Biochemist: The target is a transcriptional regulator from Halobacteriales, possibly just one domain of it: MTDTDHTTEPTPEEAEYPELLLITADSQEKATEREIELAERFERGEQVPHLLNFDNPEDLRKLLTQRRLQVLRSIKNDPPMSLRRLAERLDRNPSEVVADVNLLAEYGIVYFREEGRAKAPFVPYEKITIEVDMLSAGSGRRSSASA

The starting minibinder is: MKRIGFFRRLFRKLQRPLRNYLRSQARARRSGRRRRRSRRSRREERLYRKLEAVIERFYRRYMPRR

In silico complex, binder last:
Amino acid sequence: MTDTDHTTEPTPEEAEYPELLLITADSQEKATEREIELAERFERGEQVPHLLNFDNPEDLRKLLTQRRLQVLRSIKNDPPMSLRRLAERLDRNPSEVVADVNLLAEYGIVYFREEGRAKAPFVPYEKITIEVDMLSAGSGRRSSASA
Amino acid sequence: MKRIGFFRRLFRKLQRPLRNYLRSQARARRSGRRRRRSRRSRREERLYRKLEAVIERFYRRYMPRR
């Protein structure tokens, strides 16, 4: 609709996604509070990360296995045209690679662009940061962080 | 980053916490007995009121009426 300024901004993928994915391991309540704070910062025009929170850190460990990290790096370094081509590149069983990628996509780490009938995976983030708050009072029961 | 895309992702992520909160509220009403609200319950309520405010501001700003 508007043509105020041309986009000197990033590619369409960059424009839709932030550079940073922030992964945390906090309670659901704390993560929700953080999402709202990020949204308020975003309303003010600040650049904010996407947030992915695991209220059970074991699920984070189970997700980011060595094999899945290799999948992520391969997709980021050289985005493949399809999951079949990715499996060939990795010399792995195609069904296992598809399962790995689909799981990463469920968590919002990998995304797909449509290539006719094929789905080409991509990782839009330039950086993934994992932050574990070892001193959080909120890991207990009663937190007064809001005060 | 596209503003509509950001909030769509945000709202999708918060569907489950919001649903769980609303179920908790409905169960409390059925019991008919809410003698005392815990600090956690009051904090949770404030949190979801803030979420509603964010949703309303987004709707007003990016979903104008014709």

Structural biologist: Every structure and change in binding discussed here is predicted, not measured.

Biochemist: Binder R3 rests on target F42, and binder L47 on target E33 and I36. I say R3N with L47A would impair recognition. True?

Structural biologist: True, predicted recognition is severely impaired. No reliable placement emerges. Both side chains shrink, which may remove support at separate places.

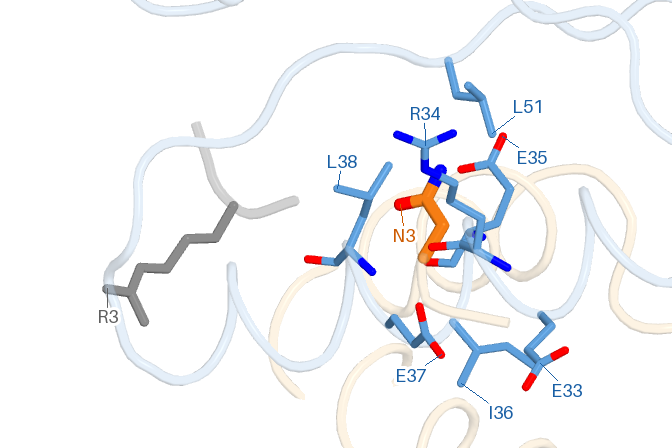
R3N overlaid on the earlier pose near target E35, I36 and L38, with old side chains gray, new ones orange and target residues blue. Only one of the repeated predictions is pictured each time, with dashes for its possible hydrogen bonds; some don't hold up in repeat predictions, and the text doesn't count them.

Biochemist: Binder K13 forms a salt bridge with target E35 and a hydrogen bond to the target's L51 backbone; binder L14 touches target T32. Would ordering K13N with L14R give me a better binder?

Structural biologist: No, a worse one, by prediction. The binder shifts and N13 has no lasting contact. R14 takes over the E35 salt bridge and hydrogen-bonds to T32, apparently without making up the loss.

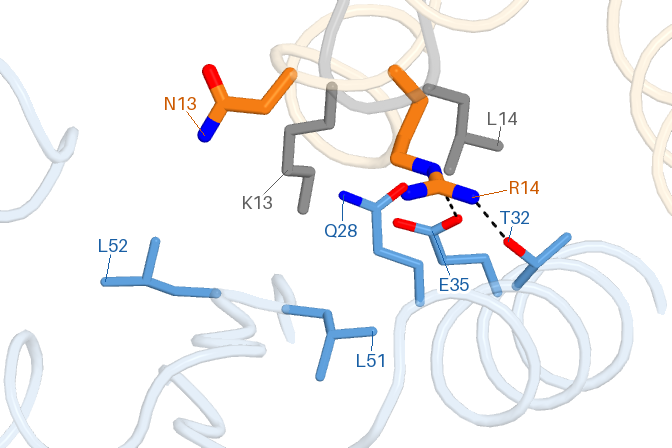
L14R and K13N near target T32, E35 and L51.

Biochemist: Binder K2 grazes the target, F6 lies against target A39, F42 and V48, and L47 meets target E33 and I36. Do K2F, F6D and L47D leave the target bound more firmly?

Structural biologist: No, far less firmly in the prediction, with no dependable pose. Aspartates replacing hydrophobic contacts probably suit this acidic target poorly.

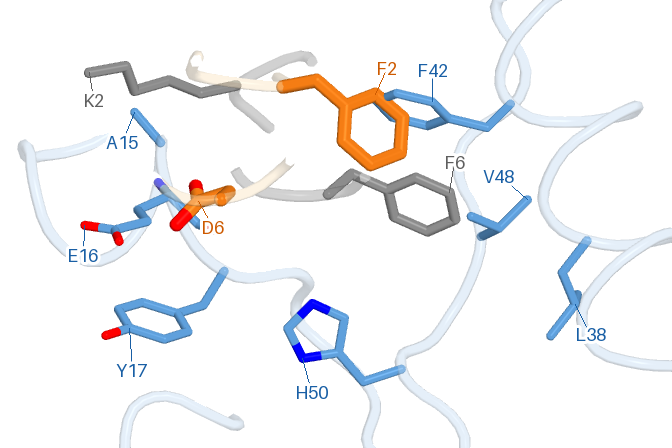
F6D and K2F overlaid on the earlier pose near target E16, F42 and V48.

Biochemist: Next, K2I, F6M and K50V alter that grazing lysine, the same ring and a lysine touching target I36. Would they impair recognition?

Structural biologist: Yes, greatly, as modelled. The placement becomes uncertain. Methionine may be a poor substitute for the flat ring, though either lost positive charge could also matter.

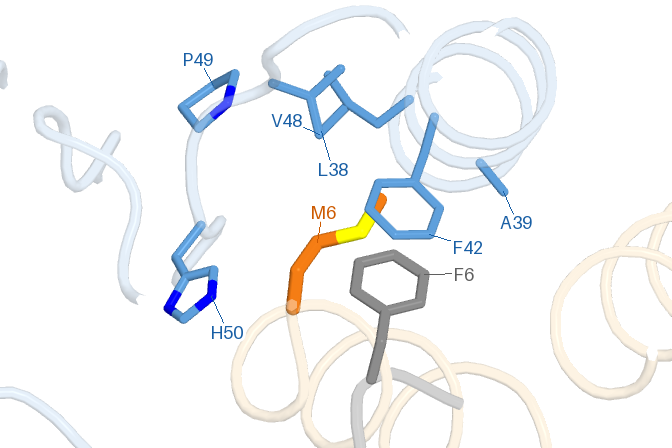
F6M near target A39, F42 and V48.

Biochemist: Binder L14 touches target T32, P17 touches target Q28, and V54 skims target I36, A39, E40 and E43. Is L14Q, P17S and V54K a better binder to order?

Structural biologist: No, it is predicted to be much worse, without a convincing pose. All three become more polar, perhaps weakening the binder's hydrophobic face.

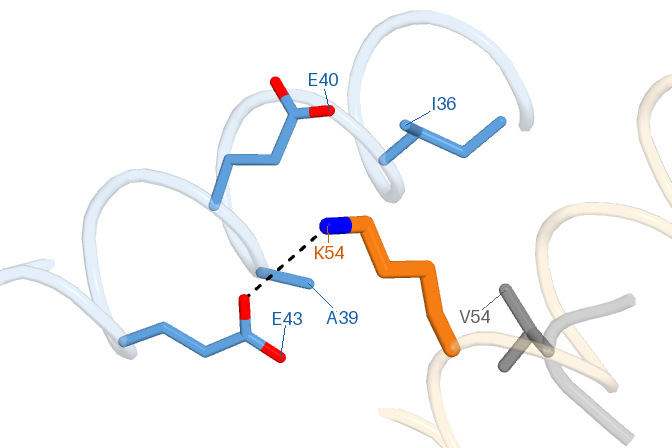
V54K near target I36, A39, E40 and E43.

Biochemist: I'm curious about K13N with P17A, changing the lysine paired with target E35 and the proline on target Q28. Is the target held more firmly?

Structural biologist: Yes, more firmly by prediction, and this becomes the working design. N13 hydrogen-bonds to E35, A17 meets target T32, and binder F6 moves toward target Y17 and P18. Alanine may regularize the first helix where proline disturbed it, but neither replacement is tested alone.

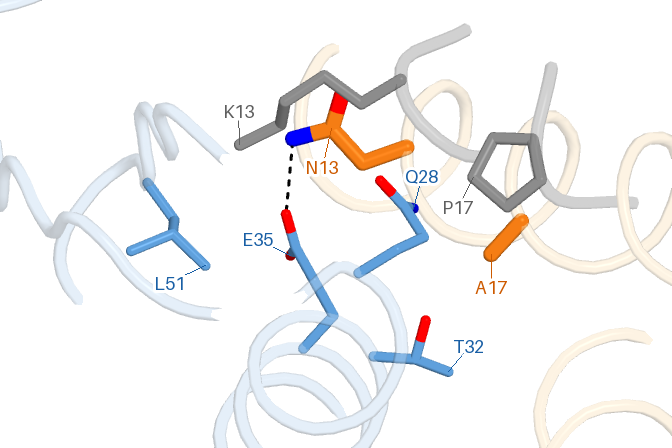
K13N and P17A near target Q28, T32 and E35.

Biochemist: Binder L47 now touches target E29, T32, E33 and I36; R57 pairs with target E43; F58 covers target A39, F42 and E43. L47F, R57H and F58W would impair recognition. True?

Structural biologist: True, the computed loss is large. The pose moves, F47 loses I36, W58 loses F42, and H57 has no stable partner. Bulkier rings and the missing salt bridge could both contribute.

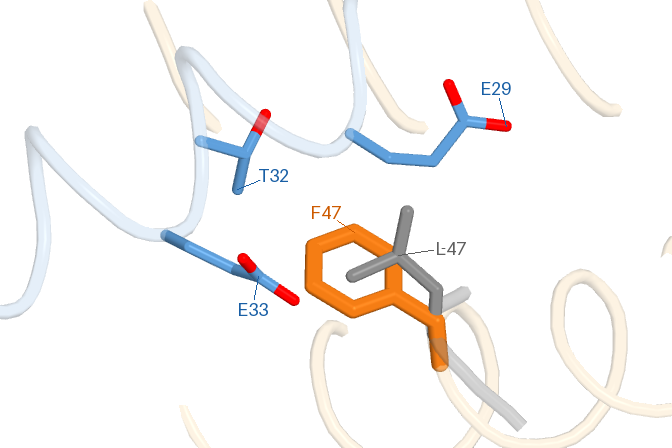
L47F near target E29, T32 and E33, with the old binder laid onto the new pose.

Biochemist: Binder N13 hydrogen-bonds to target E35. Would ordering N13K, plus L47R and R57N at those same second-helix contacts, get me a better binder?

Structural biologist: No, a far worse one is expected. K13 and R47 form salt bridges to target E35 and E29, and N57 hydrogen-bonds to target E43. But the binder shifts, and its F6 leaves target Y17, P18 and F42. The new charge pairs seemingly cannot repay that.

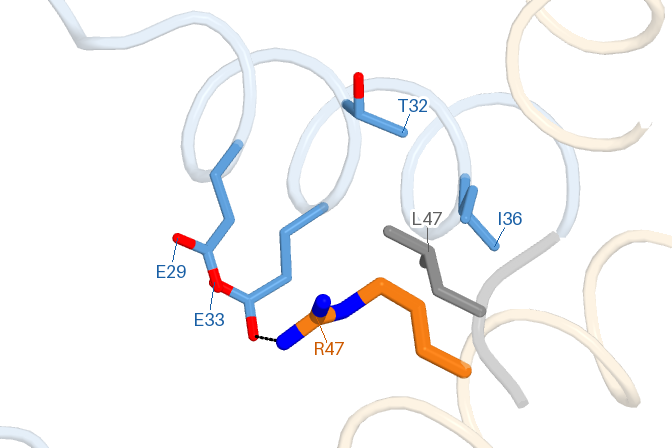
L47R near target E29, T32, E33 and I36.

Biochemist: Binder L10 sits against target L38, A39 and F42, and L47 against the stretch from target E29 to I36. Do L10I and L47T tighten the hold?

Structural biologist: No, the predicted hold is about as firm, so the working design stays. I10 keeps A39 and F42, while T47 only brushes the target. That suggests close packing at 47 is dispensable here.

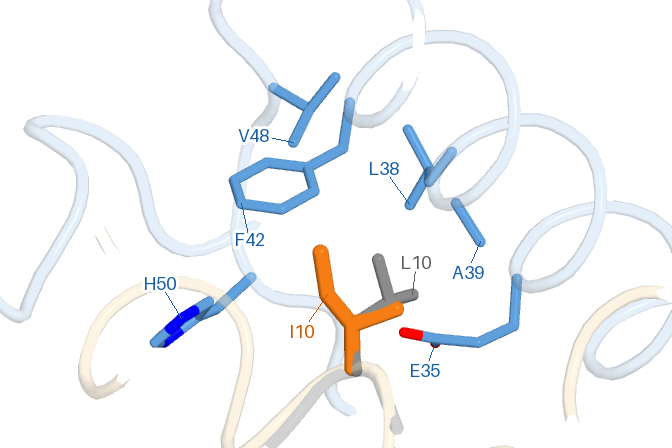
L10I near target L38, A39 and F42.

Biochemist: Binder K50 touches target I36, and Y62 touches target F42. My claim is that K50F with Y62E impairs recognition.

Structural biologist: It does, heavily, in the model. F50 keeps I36, but E62 finds no steady partner and the pose changes. Trading a ring and a positive charge for a more acidic surface is plausibly the cost.

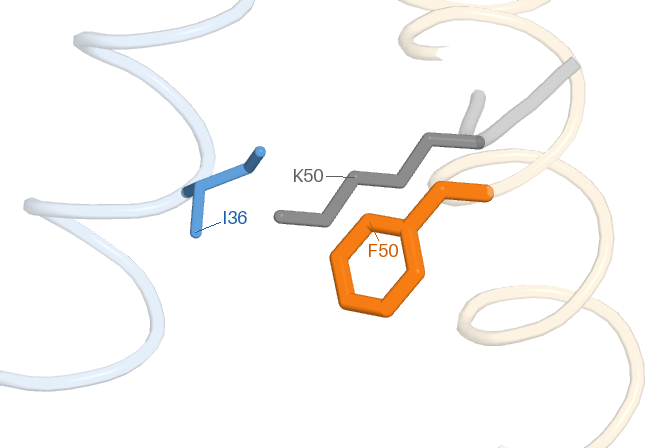
K50F beside target I36, with the old binder laid onto the new pose.

Biochemist: Binder F6 contacts target E16, Y17, P18, F42 and H50, while N13 and L14 meet target E35. Would F6L, N13D and L14I be a better order?

Structural biologist: No, much worse by prediction, with no trustworthy pose. D13 would put like charges together at E35, and leucine may not fill the ring's space.

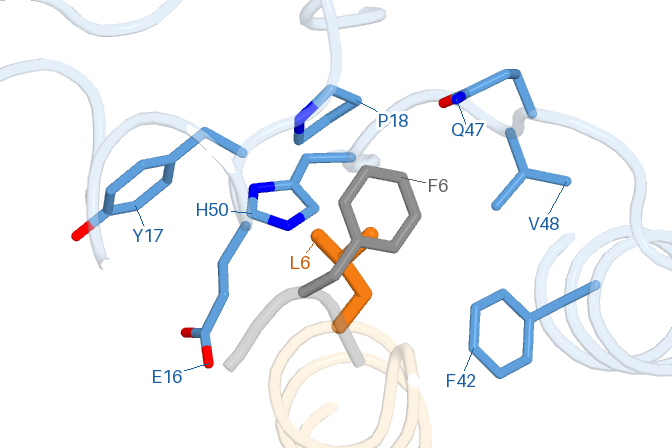
F6L near target Y17, P18, F42 and H50.

Biochemist: Binder F7 and F58 both touch target F42, with F58 also reaching target A39 and E43. Do F7Y and F58L bind the target more firmly?

Structural biologist: No, about as firmly, as computed, and neither is kept. Y7 retains F42, and L58 retains F42 and E43. Position 58 apparently can manage without a ring.

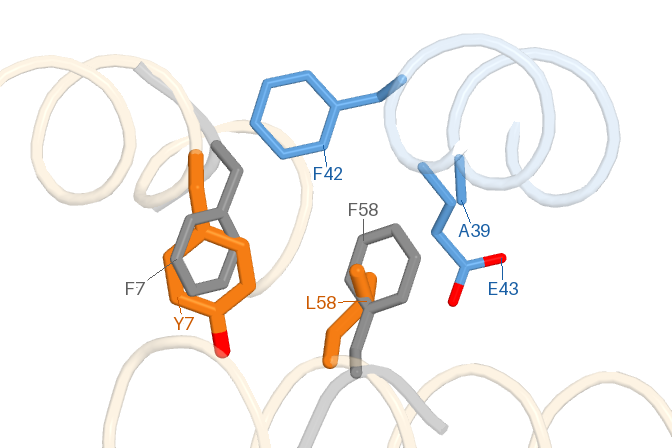
F58L and F7Y near target A39, F42 and E43.

Biochemist: Binder L10, F58 and Y62 all contact target F42. L10R, F58Y and Y62W would impair recognition. True?

Structural biologist: True, predicted recognition falls sharply, and the placement is unresolved. Arginine would bring charge into the hydrophobic patch at target L38, A39 and F42, though the larger aromatics may also crowd it.

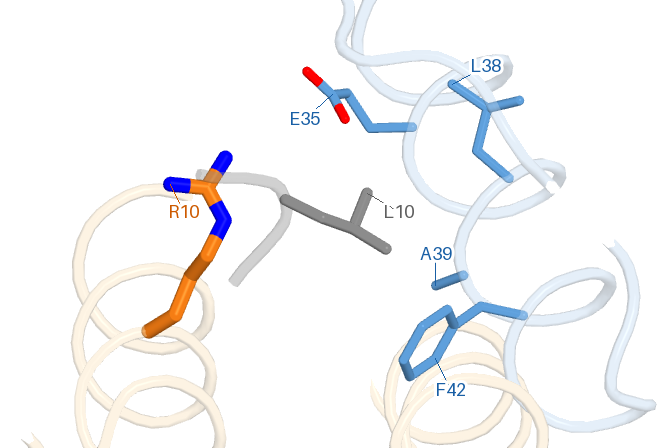
L10R overlaid on the earlier pose near target L38, A39 and F42.

Biochemist: Binder N13 bonds to target E35, L51 touches target I36, and R57 pairs with target E43. Should I order N13Y, L51V and R57K for a better binder?

Structural biologist: No, the prediction is far worse. K57 keeps the salt bridge and Y13 hydrogen-bonds to target T32, but V51 hardly reaches I36. The binder shifts and its L10 loses target F42, perhaps because bulk is added and removed in unsuitable places.

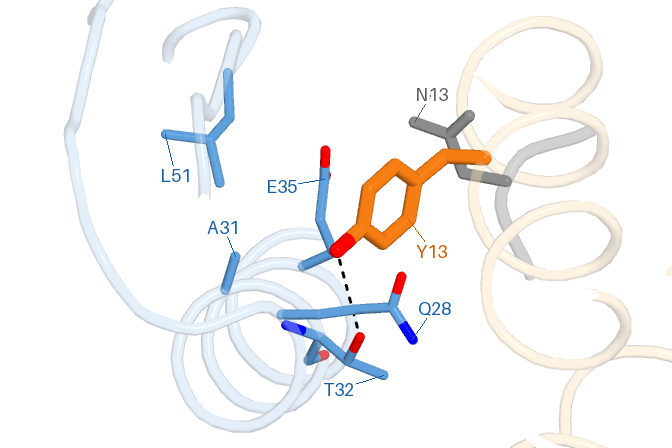
N13Y near target A31, T32 and E35.

Biochemist: What about L10H and Y48W, changing the leucine in that hydrophobic patch and a tyrosine on target T32? Is binding firmer?

Structural biologist: No, it is predicted to be less firm. W48 keeps T32. H10 hydrogen-bonds to the target's P49 backbone but leaves target A39 and F42, probably a poor exchange.

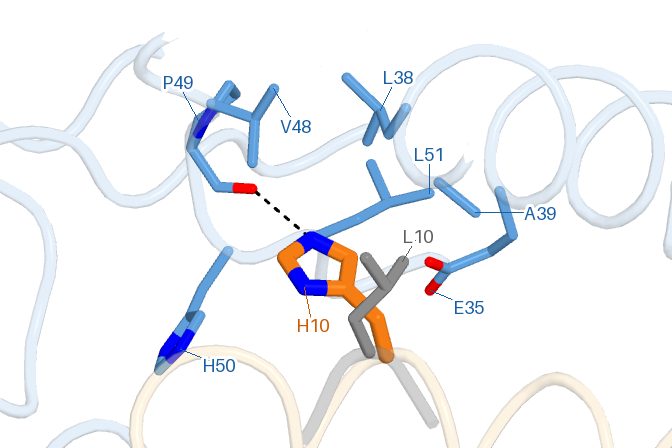
L10H near target L38, A39, P49 and H50.

Biochemist: Binder F7 and L10 touch target F42. Binder R9 lies on target H50 and hydrogen-bonds to target Y111, Y125 and nearby backbone. F7R, R9L and L10I would impair recognition. True?

Structural biologist: Not true; predicted recognition improves, making this the working design. R7 keeps F42, and I10 keeps target A39 and F42. L9 gives up the hydrogen bonds but retains H50, while binder F6 gains packing against target V48, P49 and H50. Better seating of that ring may explain it, though no replacement can be credited alone.

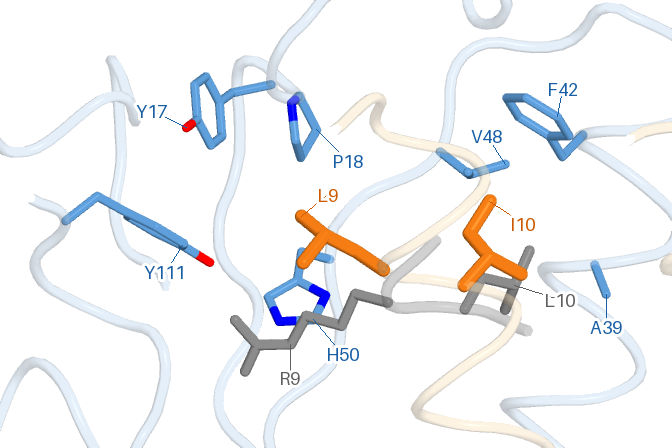
R9L and L10I near target A39, F42, H50 and Y111.

Biochemist: Binder Y48 now hydrogen-bonds to target T32, R57 pairs with target E43, and Y62 hydrogen-bonds to target E13 while touching target F42 and E43. Would Y48W, R57V and Y62F give a better binder?

Structural biologist: No, a worse one, as modelled. V57 still touches E43, but W48 and F62 lose their steady contacts. The hydroxyls and the salt bridge likely help secure the second helix.

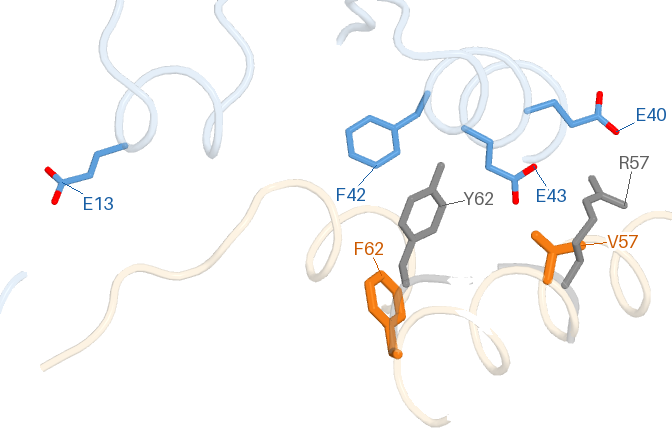
Y62F and R57V near target E13, F42 and E43.

Biochemist: Binder L9 touches target H50, and K50 lies on target I36 with a salt bridge to target E40. Do L9F and K50E leave the target more firmly bound?

Structural biologist: No, far less firmly by prediction. F9 keeps H50 and E50 keeps I36, but E50 now sits near the like-charged E40. Repulsion is a likely cause, although the added ring may contribute.

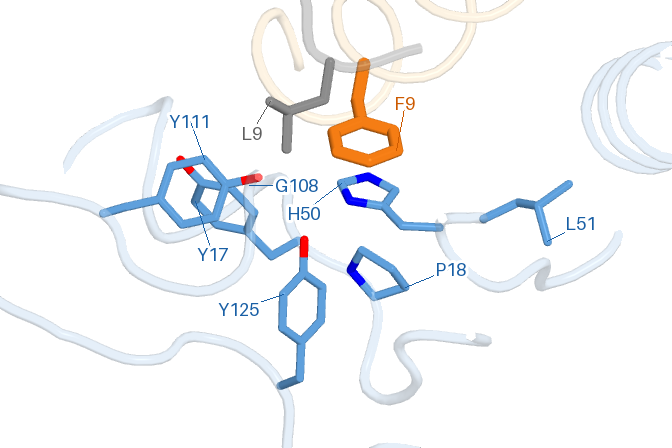
L9F near target P18, H50 and Y111.

Biochemist: Which design comes out best overall?

Structural biologist: The one carrying F7R, R9L, L10I, K13N and P17A. It is predicted to bind far better than the start, with a confidently modelled interface: MKRIGFRRLIFRNLQRALRNYLRSQARARRSGRRRRRSRRSRREERLYRKLEAVIERFYRRYMPRR

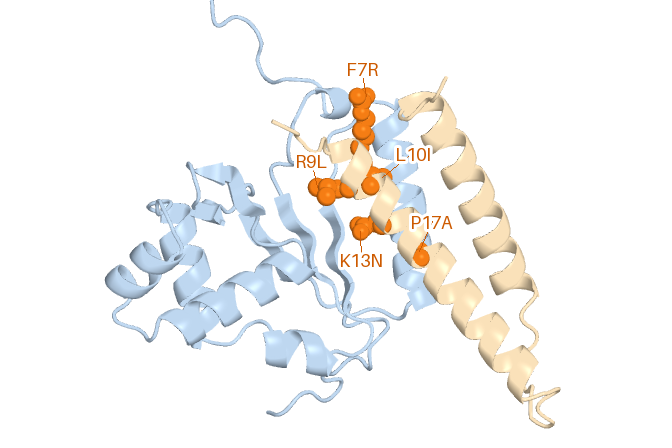
The final complex, with the target pale blue, the binder pale orange and side chains that differ from the start as orange spheres.

Biochemist: What does this target want from a binder?

Structural biologist: The predictions favor hydrophobic packing bordered by polar partners for the target's glutamates, though every mutant combines replacements, so single-position preferences are inferences. On the binder's first helix, they favor phenylalanine at 6 against target P18, F42, V48 and H50, leucine at 9 on H50, and isoleucine or leucine at 10 on A39 and F42. Further along come asparagine at 13 for target E35, leucine at 14, and alanine at 17 by target T32.

On the second helix, they favor leucine at 51 on target I36, phenylalanine or leucine at 58 on target F42, lysine at 50 and arginine at 57 for target E40 and E43, and tyrosines at 48 and 62 for target T32 and E13. Binder positions 7 and 47 allow some variety. The predictions argue against acidic residues facing the glutamates, polar side chains at binder position 10, losing the ring at 6, and extra salt bridges or hydrogen bonds that come at the expense of packing around target F42.